Researcher: The target is a metal-binding protein from Methanomicrobiales, possibly just one domain of it: MHKEELISLHTMLTNVREYLQEQNPDADFTEYDALEITPSQTHRSKIEHKYAIFVLGNAIAKAMREVDNPSAARMADRMHELAERTLKEIEMEG

The starting binder is an antibody Fv: VH: QITLKESGPTLVKPTQTLTLTCTFSGFSIDTSGFSVSWIRQPPGKALEWLASIQQYLPNKYNPSLKSRLTVTKDTSKNQVVLTMTNMDPVDTATYYCARRATRSFAYWGQGTLVTVSS VL: DIQMTQSPSSLSTSVGDRVTITCRASQDISKDLAWYQQKPGKAPKLLIYDASKLQSGVASRFSGSGSGTDFTFTISSLQPEDVATYFCQQYYTYPYTFGQGTKLEIK

The predicted pose of the binder on its target:
Amino acid sequence: MHKEELISLHTMLTNVREYLQEQNPDADFTEYDALEITPSQTHRSKIEHKYAIFVLGNAIAKAMREVDNPSAARMADRMHELAERTLKEIEMEG
Amino acid sequence: QITLKESGPTLVKPTQTLTLTCTFSGFSIDTSGFSVSWIRQPPGKALEWLASIQQYLPNKYNPSLKSRLTVTKDTSKNQVVLTMTNMDPVDTATYYCARRATRSFAYWGQGTLVTVSS
Amino acid sequence: DIQMTQSPSSLSTSVGDRVTITCRASQDISKDLAWYQQKPGKAPKLLIYDASKLQSGVASRFSGSGSGTDFTFTISSLQPEDVATYFCQQYYTYPYTFGQGTKLEIK
């Protein structure tokens, strides 16, 4: 996936996050926010955006699970797995 | 409620090492999702970001000071620690710790003035 | 490093007046900009983040706009308690950098 496509996906997920947080102000996005990685930071690497996407995707899926969406639990687990793999890649590039 | 408090010496001699501690209440740094920075303000001057510590990603340091700065965490005491070596009178400033809430620094400690003087 | 330049450096105006402060970044920072209020002897207080979003618990008379390199902070109707120094901060890239501040006083 090209970097521009990753940034577009990252942006779309932040829009979904904002919608969910308006519906449930208690939804927890603190892990994503703590990364200090945002879609606007086009200078960050593909791998950093990819990691942020998976962390944000996990938080979105968890927030959707609270509204009784059975597919959200599987998505949250998958996003968590992908985030862990991506973090290891970041550490190896370090 | 989330609060932060800086502690450490208020007077340091040139060449000495400064160690400052930020103590947190209302959340645990042992949990995922924390990002904490050290920021200083010389008297009458702009704020200067020093360093950030996060749970998983590497620490970030201001490149102009990187060789002098170390940030660590002590989860058992719920503290973040800044170490700054080879202090000089130009390093006289109020030192703050600050935590990100959404995308910027929503929580600040009260600050501690550190004077570097013979 | 991204230099943040504020204008004006100081401003004296009357209660009820509209206040406008600008901040210019030396390069494109998208909307990764915050505005802070700082009173003497106190820590900064976050007012605006992402250029235009109001922080929770902050009065609605405060607002922000802009993107790229040019940003504006506005107080729609100045109150006595708004006497402070105001400054911007970019968080687009490390090191994070701050404007020099605008000191706001009431005539």

Where do they meet?

Modeller: The site centres on the target loop from Glu36 to Arg44 and the helices nearby. HC and LC mark the antibody's heavy and light chains, each numbered sequentially rather than by an antibody scheme. Target Glu36 takes hydrogen bonds from HC Ser35, LC Tyr94 and LC Tyr96. CDR-L3 also lies along target Gln41 and His43, while CDR-H2 covers a hydrophobic patch that includes target Leu35, Tyr51 and Leu87. All structures and outcomes here are computed predictions about the interface, not measurements.

Researcher: What does LC Y96R do, in CDR-L3?

Modeller: The modelled interaction gets much weaker. The tyrosine rests against target Glu36 and hydrogen-bonds to it. Arginine could in principle pair with that carboxylate, but the design yields no reliable bound structure. A positive charge seems to be a poor substitute for a rigid ring holding a hydroxyl in place.

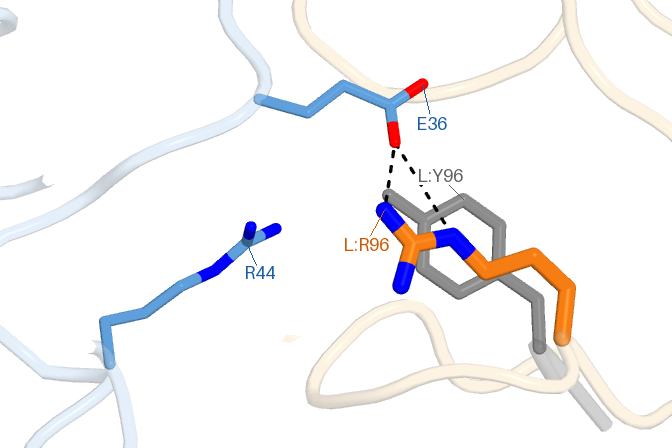
LC Y96R beside target Glu36 and Arg44, with the old side chain in gray, the new one in orange and target residues in blue. Dashes in these pictures mark polar contacts in a single prediction; a bond that most other predictions lack is treated as absent in the text.

Researcher: And LC K53D/Y96F?

Modeller: That design comes out far behind in the prediction, and its placement is uncertain. LC Lys53, in CDR-L2, forms a salt bridge with target Glu18, which aspartate would tend to repel. Phenylalanine at LC 96 keeps the ring but lacks the hydroxyl that bonds to target Glu36. Either mutation could be responsible, or both.

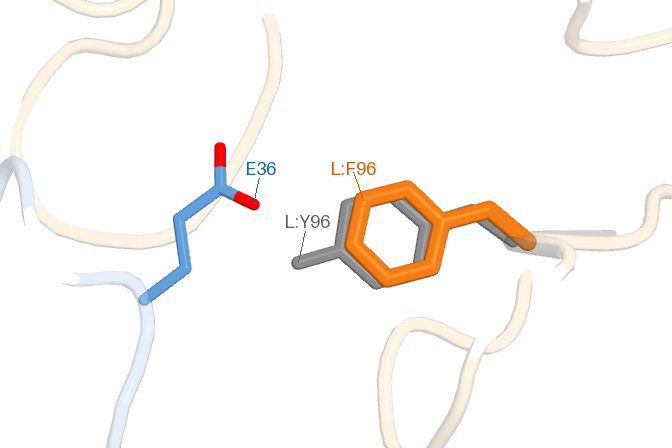
LC Y96F next to target Glu36.

Researcher: What about HC R103K, in CDR-H3?

Modeller: Predicted affinity is essentially unchanged. Arginine lies against target Thr38 and hydrogen-bonds to it, whereas lysine keeps only the packing. That suggests the bond adds little as long as a long, positive side chain remains. The mutation is not kept.

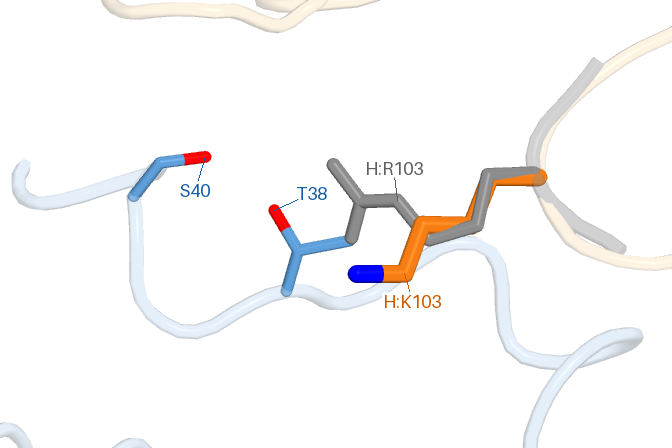
HC R103K with target Thr38 and Ser40.

Researcher: How does HC S32N fare, in CDR-H1?

Modeller: It comes out level in the prediction. Serine and asparagine, both small and polar, each sit against target Glu31, and the amide adds no new bond. The parent sequence keeps serine.

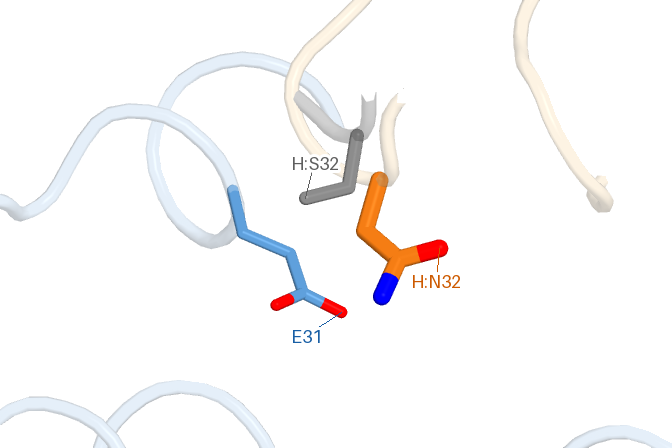
HC S32N alongside target Glu31.

Researcher: What happens with LC Y91W, in CDR-L3?

Modeller: Predicted affinity decreases. The tyrosine hydrogen-bonds to target Gln41 through its own backbone, which tryptophan could also do, yet the variant cannot be placed on the target with confidence. The contacts don't explain this, though the larger ring may be hard to accommodate.

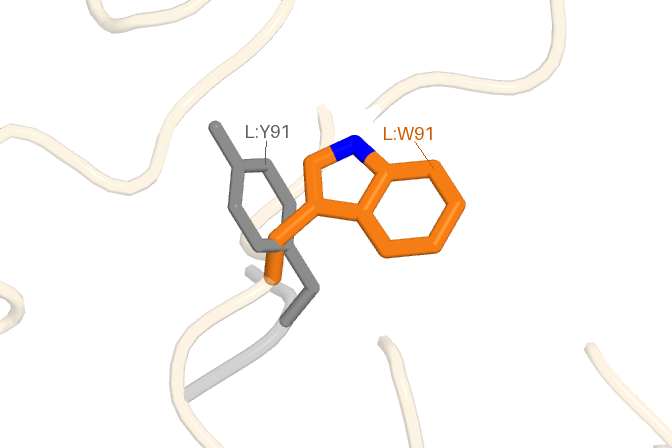
LC Y91W, with no target residue near enough to be drawn.

Researcher: And HC G33Y/LC Y96L together?

Modeller: The modelled interaction weakens sharply, leaving no dependable structure to inspect. HC Gly33, in CDR-H1, only grazes target Thr30, Glu31 and Ala34, and a tyrosine might crowd that helix. Leucine at LC 96 cannot hydrogen-bond to target Glu36. The two effects can't be separated.

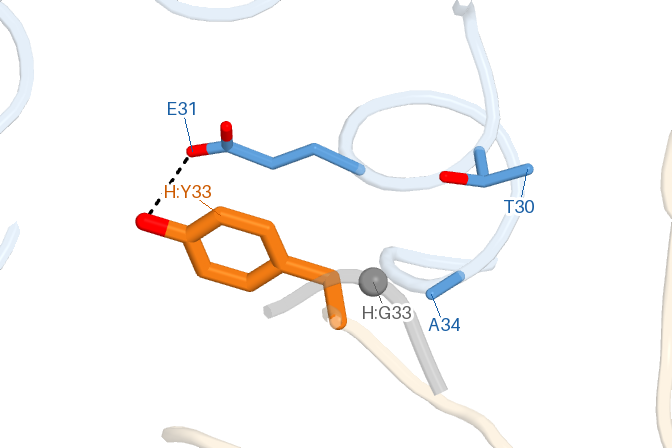
HC G33Y near target Thr30, Glu31 and Ala34.

Researcher: What comes of HC S35P/LC S30I?

Modeller: It falls far behind the parent sequence in the prediction, with no trustworthy binding geometry. HC Ser35, in CDR-H1, contacts target Ala34 and hydrogen-bonds to target Glu36. Proline removes the hydroxyl and may distort the backbone. LC Ser30, in CDR-L1, hardly reaches target Ser40, so proline is the likelier cause, although it isn't isolated.

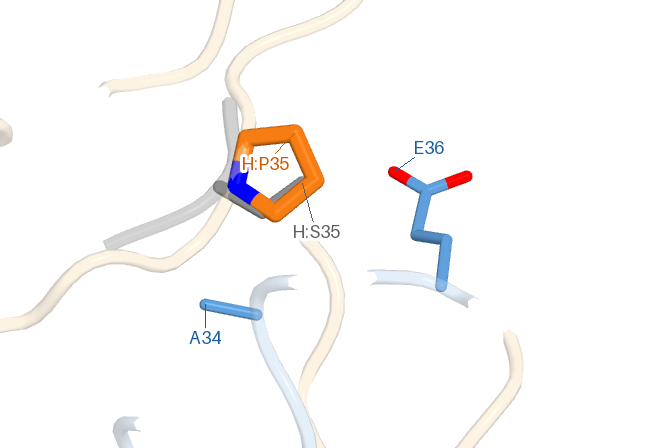
HC S35P with target Ala34 and Glu36.

Researcher: How about LC Y92T, in CDR-L3?

Modeller: There is a large decrease in predicted affinity. The tyrosine lies across target Gln41 and His43 while its backbone hydrogen-bonds to them. Where the variant would sit is unclear, but a short, branched threonine probably covers less of that surface and may shift the backbone too.

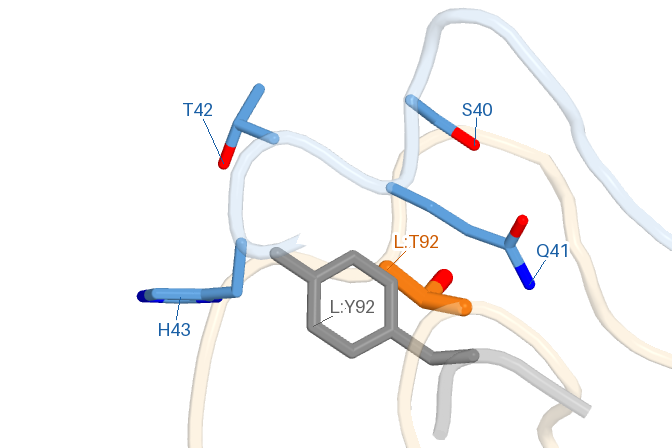
LC Y92T beside target Ser40, Gln41, Thr42 and His43.

Researcher: What does HC S104G/LC T93S give?

Modeller: The modelled interaction gets stronger, and this design becomes the parent sequence. The contacts don't show why. In CDR-L3, LC Ser93 still touches target His43 but loses the hydrogen bond that threonine makes. In CDR-H3, HC 104 has no consistent target contact with either residue. Glycine may let that loop settle more comfortably, but neither mutation can be credited alone.

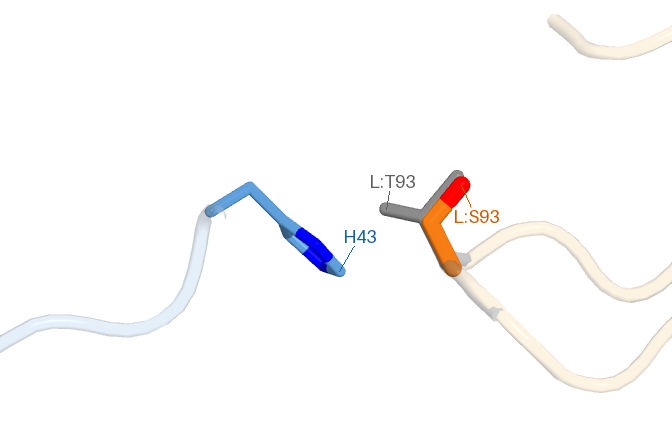
LC T93S next to target His43.

Researcher: On that parent sequence, what does HC R100Y do?

Modeller: It comes out ahead in the prediction and is carried forward. Arginine and tyrosine at this CDR-H3 position both pack against target Glu36. The arginine makes no salt bridge there, so giving up its charge may cost little, and a flat, less flexible ring may offer the glutamate a better surface.

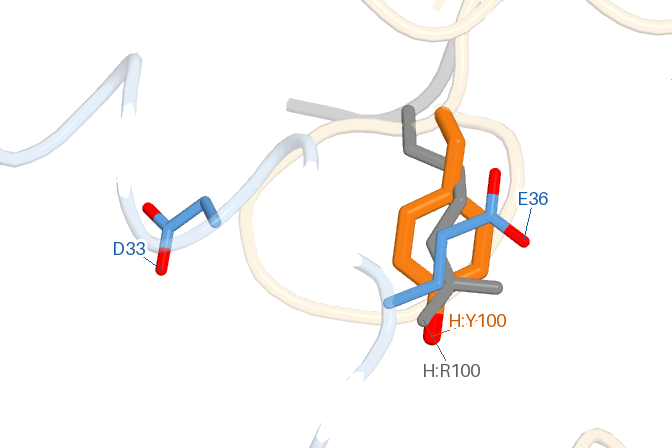
HC R100Y with target Asp33 and Glu36, the old binder laid onto the new pose.

Researcher: And LC Y91F?

Modeller: The modelled interaction holds steady, so tyrosine stays. The bond from this residue's backbone to target Gln41 survives, and the hydroxyl appears dispensable. Taken with the tryptophan result, this suggests that the position suits a six-membered ring better than a bulkier one.

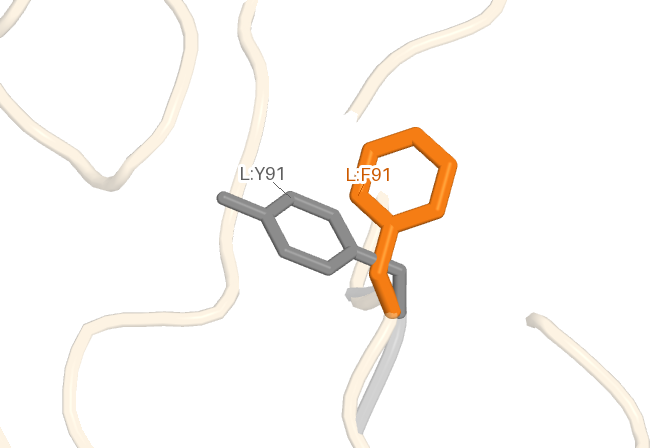
LC Y91F, with no target residue close enough to show.

Researcher: What is the effect of HC S35N/T102M?

Modeller: Predicted affinity decreases steeply. HC Asn35 still sits against target Ala34 and Glu36, but it hydrogen-bonds to the Ala34 backbone where serine bonds to Glu36. In CDR-H3, methionine at HC 102 only brushes target Asp33, as threonine does.

Elsewhere, HC Ser32 gains packing and a hydrogen bond with target Glu31, HC Arg103 trades its contact with target Thr38 for a salt bridge to target Glu18, and LC Tyr92 loses a hydrogen bond to target Thr42. The missing bond to Glu36 is a plausible cause, but paired mutations and a rearranged interface leave that open.

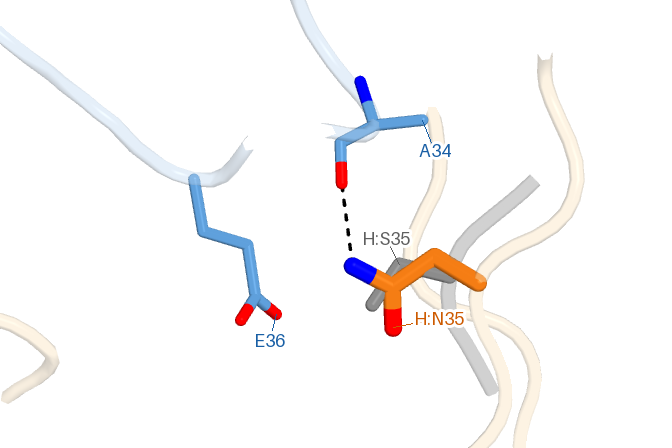
HC S35N beside target Ala34 and Glu36.

Researcher: And HC T102Y?

Modeller: Predicted affinity increases, and the mutation joins the parent sequence. Where threonine scarcely meets target Asp33, tyrosine lies against target Arg17, Glu18 and Asp33 and hydrogen-bonds to Glu18. Its ring seems long enough to bridge the gap, with a polar tip that suits a charged surface.

Target Thr38 also gains a hydrogen bond from LC Asp32 and packing from LC Tyr91. One possible cost is that LC Asp50 now sits near target Glu18, bringing negative charges together.

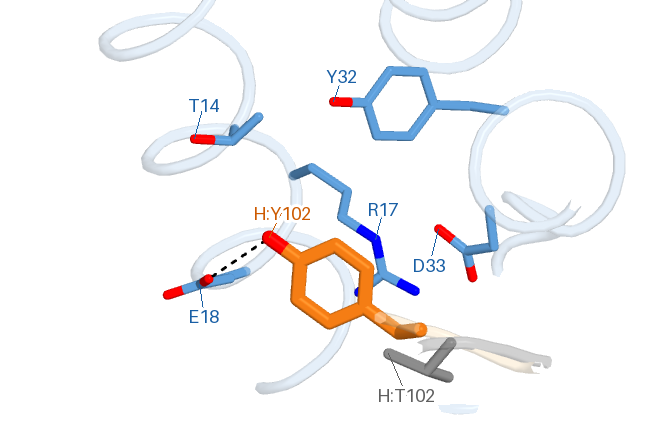
HC T102Y among target Thr14, Arg17, Glu18, Tyr32 and Asp33.

Researcher: How does HC R103T/LC Y96K compare?

Modeller: It comes out behind in the prediction. LC Lys96 forms a salt bridge with target Glu36 in place of the tyrosine's hydrogen bond and packing. The shorter HC Thr103 nearly loses touch with target Thr38, and its neighbour HC Tyr102 comes away from target Arg17 and Glu18. The salt bridge apparently doesn't make up for these losses, though each mutation's share is unknown.

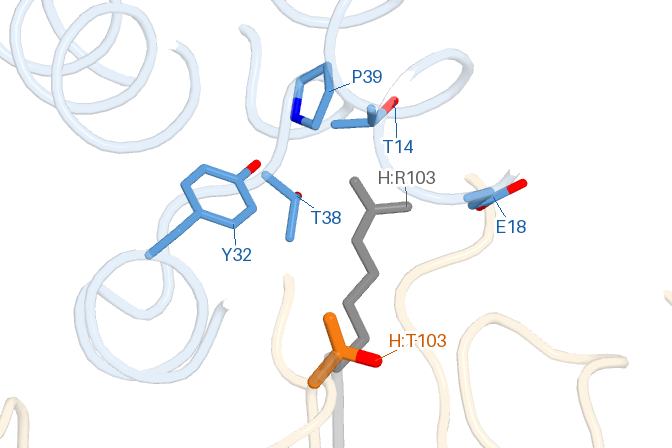
HC R103T with target Thr14, Glu18, Tyr32, Thr38 and Pro39.

Researcher: What about LC S30N?

Modeller: Predicted affinity stays about where it is, and serine is retained. Serine only skims target Ser40, whereas asparagine rests against it and hydrogen-bonds to its backbone. At the edge of an interface, such a bond may simply replace one with water.

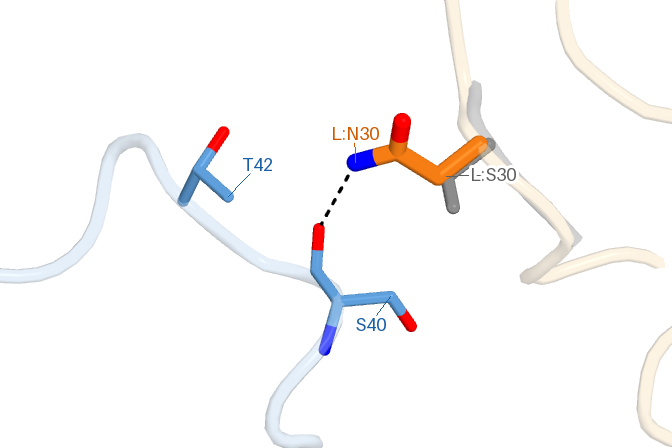
LC S30N near target Ser40 and Thr42.

Researcher: And HC Y102G/LC Y94F?

Modeller: The modelled interaction gets far weaker. Glycine gives up the tyrosine's contacts with target Arg17 and Glu18 and is left just grazing target Asp33. In CDR-L3, LC Phe94 lacks the hydroxyl that bonds to target Glu36. Target Thr38 also loses its contacts with HC Arg103 and LC Asp32.

The LC Tyr92 backbone gains a bond to target Gln41, and LC Asp50 is no longer close to target Glu18, but these changes don't appear to compensate. Both tyrosines plausibly matter, in proportions this design can't reveal.

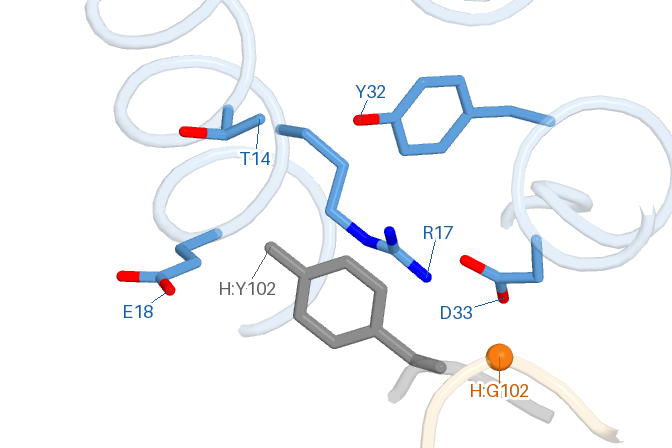
HC Y102G with target Thr14, Arg17, Glu18, Tyr32 and Asp33.

Researcher: Which design is best overall?

Modeller: The one carrying HC R100Y/T102Y/S104G and LC T93S. It has a confidently modelled interface and comes out far ahead of the start in the prediction: VH: QITLKESGPTLVKPTQTLTLTCTFSGFSIDTSGFSVSWIRQPPGKALEWLASIQQYLPNKYNPSLKSRLTVTKDTSKNQVVLTMTNMDPVDTATYYCARYAYRGFAYWGQGTLVTVSS VL: DIQMTQSPSSLSTSVGDRVTITCRASQDISKDLAWYQQKPGKAPKLLIYDASKLQSGVASRFSGSGSGTDFTFTISSLQPEDVATYFCQQYYSYPYTFGQGTKLEIK

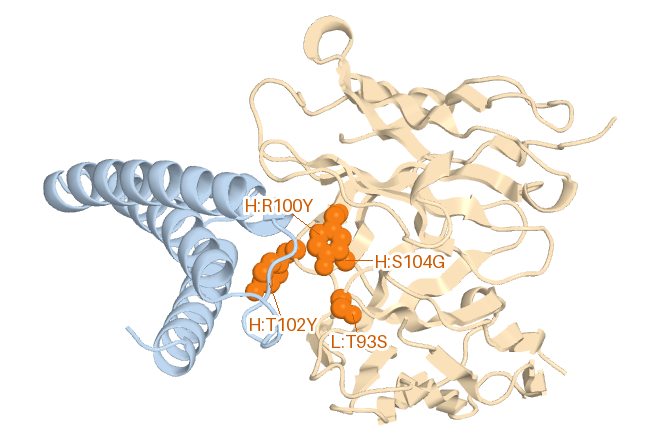
The whole final complex, with the target in pale blue, the binder in pale orange and side chains that differ from the start as orange spheres.

Researcher: So what does this target want from a binder?

Modeller: The predictions favor surrounding target Glu36 with neutral hydroxyls and aromatic rings: hydrogen bonds from HC Ser35, LC Tyr94 and LC Tyr96, and packing from HC Tyr100. They also favor tyrosine at HC 102, reaching target Arg17, Glu18 and Asp33.

Along the target loop, they favor tyrosine at LC 92 against Gln41 and His43, tyrosine or phenylalanine at LC 91, and probably a long side chain at HC 103 beside Thr38. The small HC Gly104 and LC Ser93 are favored as a pair. The best design also keeps the salt bridge from LC Lys53 to target Glu18, the bonds from HC Gln54 to the target backbone, and HC Tyr56 and Leu57 on the hydrophobic patch, though no design isolates their contributions.

The changes to avoid are extra bulk at LC 91, a short side chain at LC 92, and loss of the hydroxyls around target Glu36. Every design that replaces one of those hydroxyls falls behind in the prediction, usually with a second mutation present, and even when it offers the glutamate a positive charge.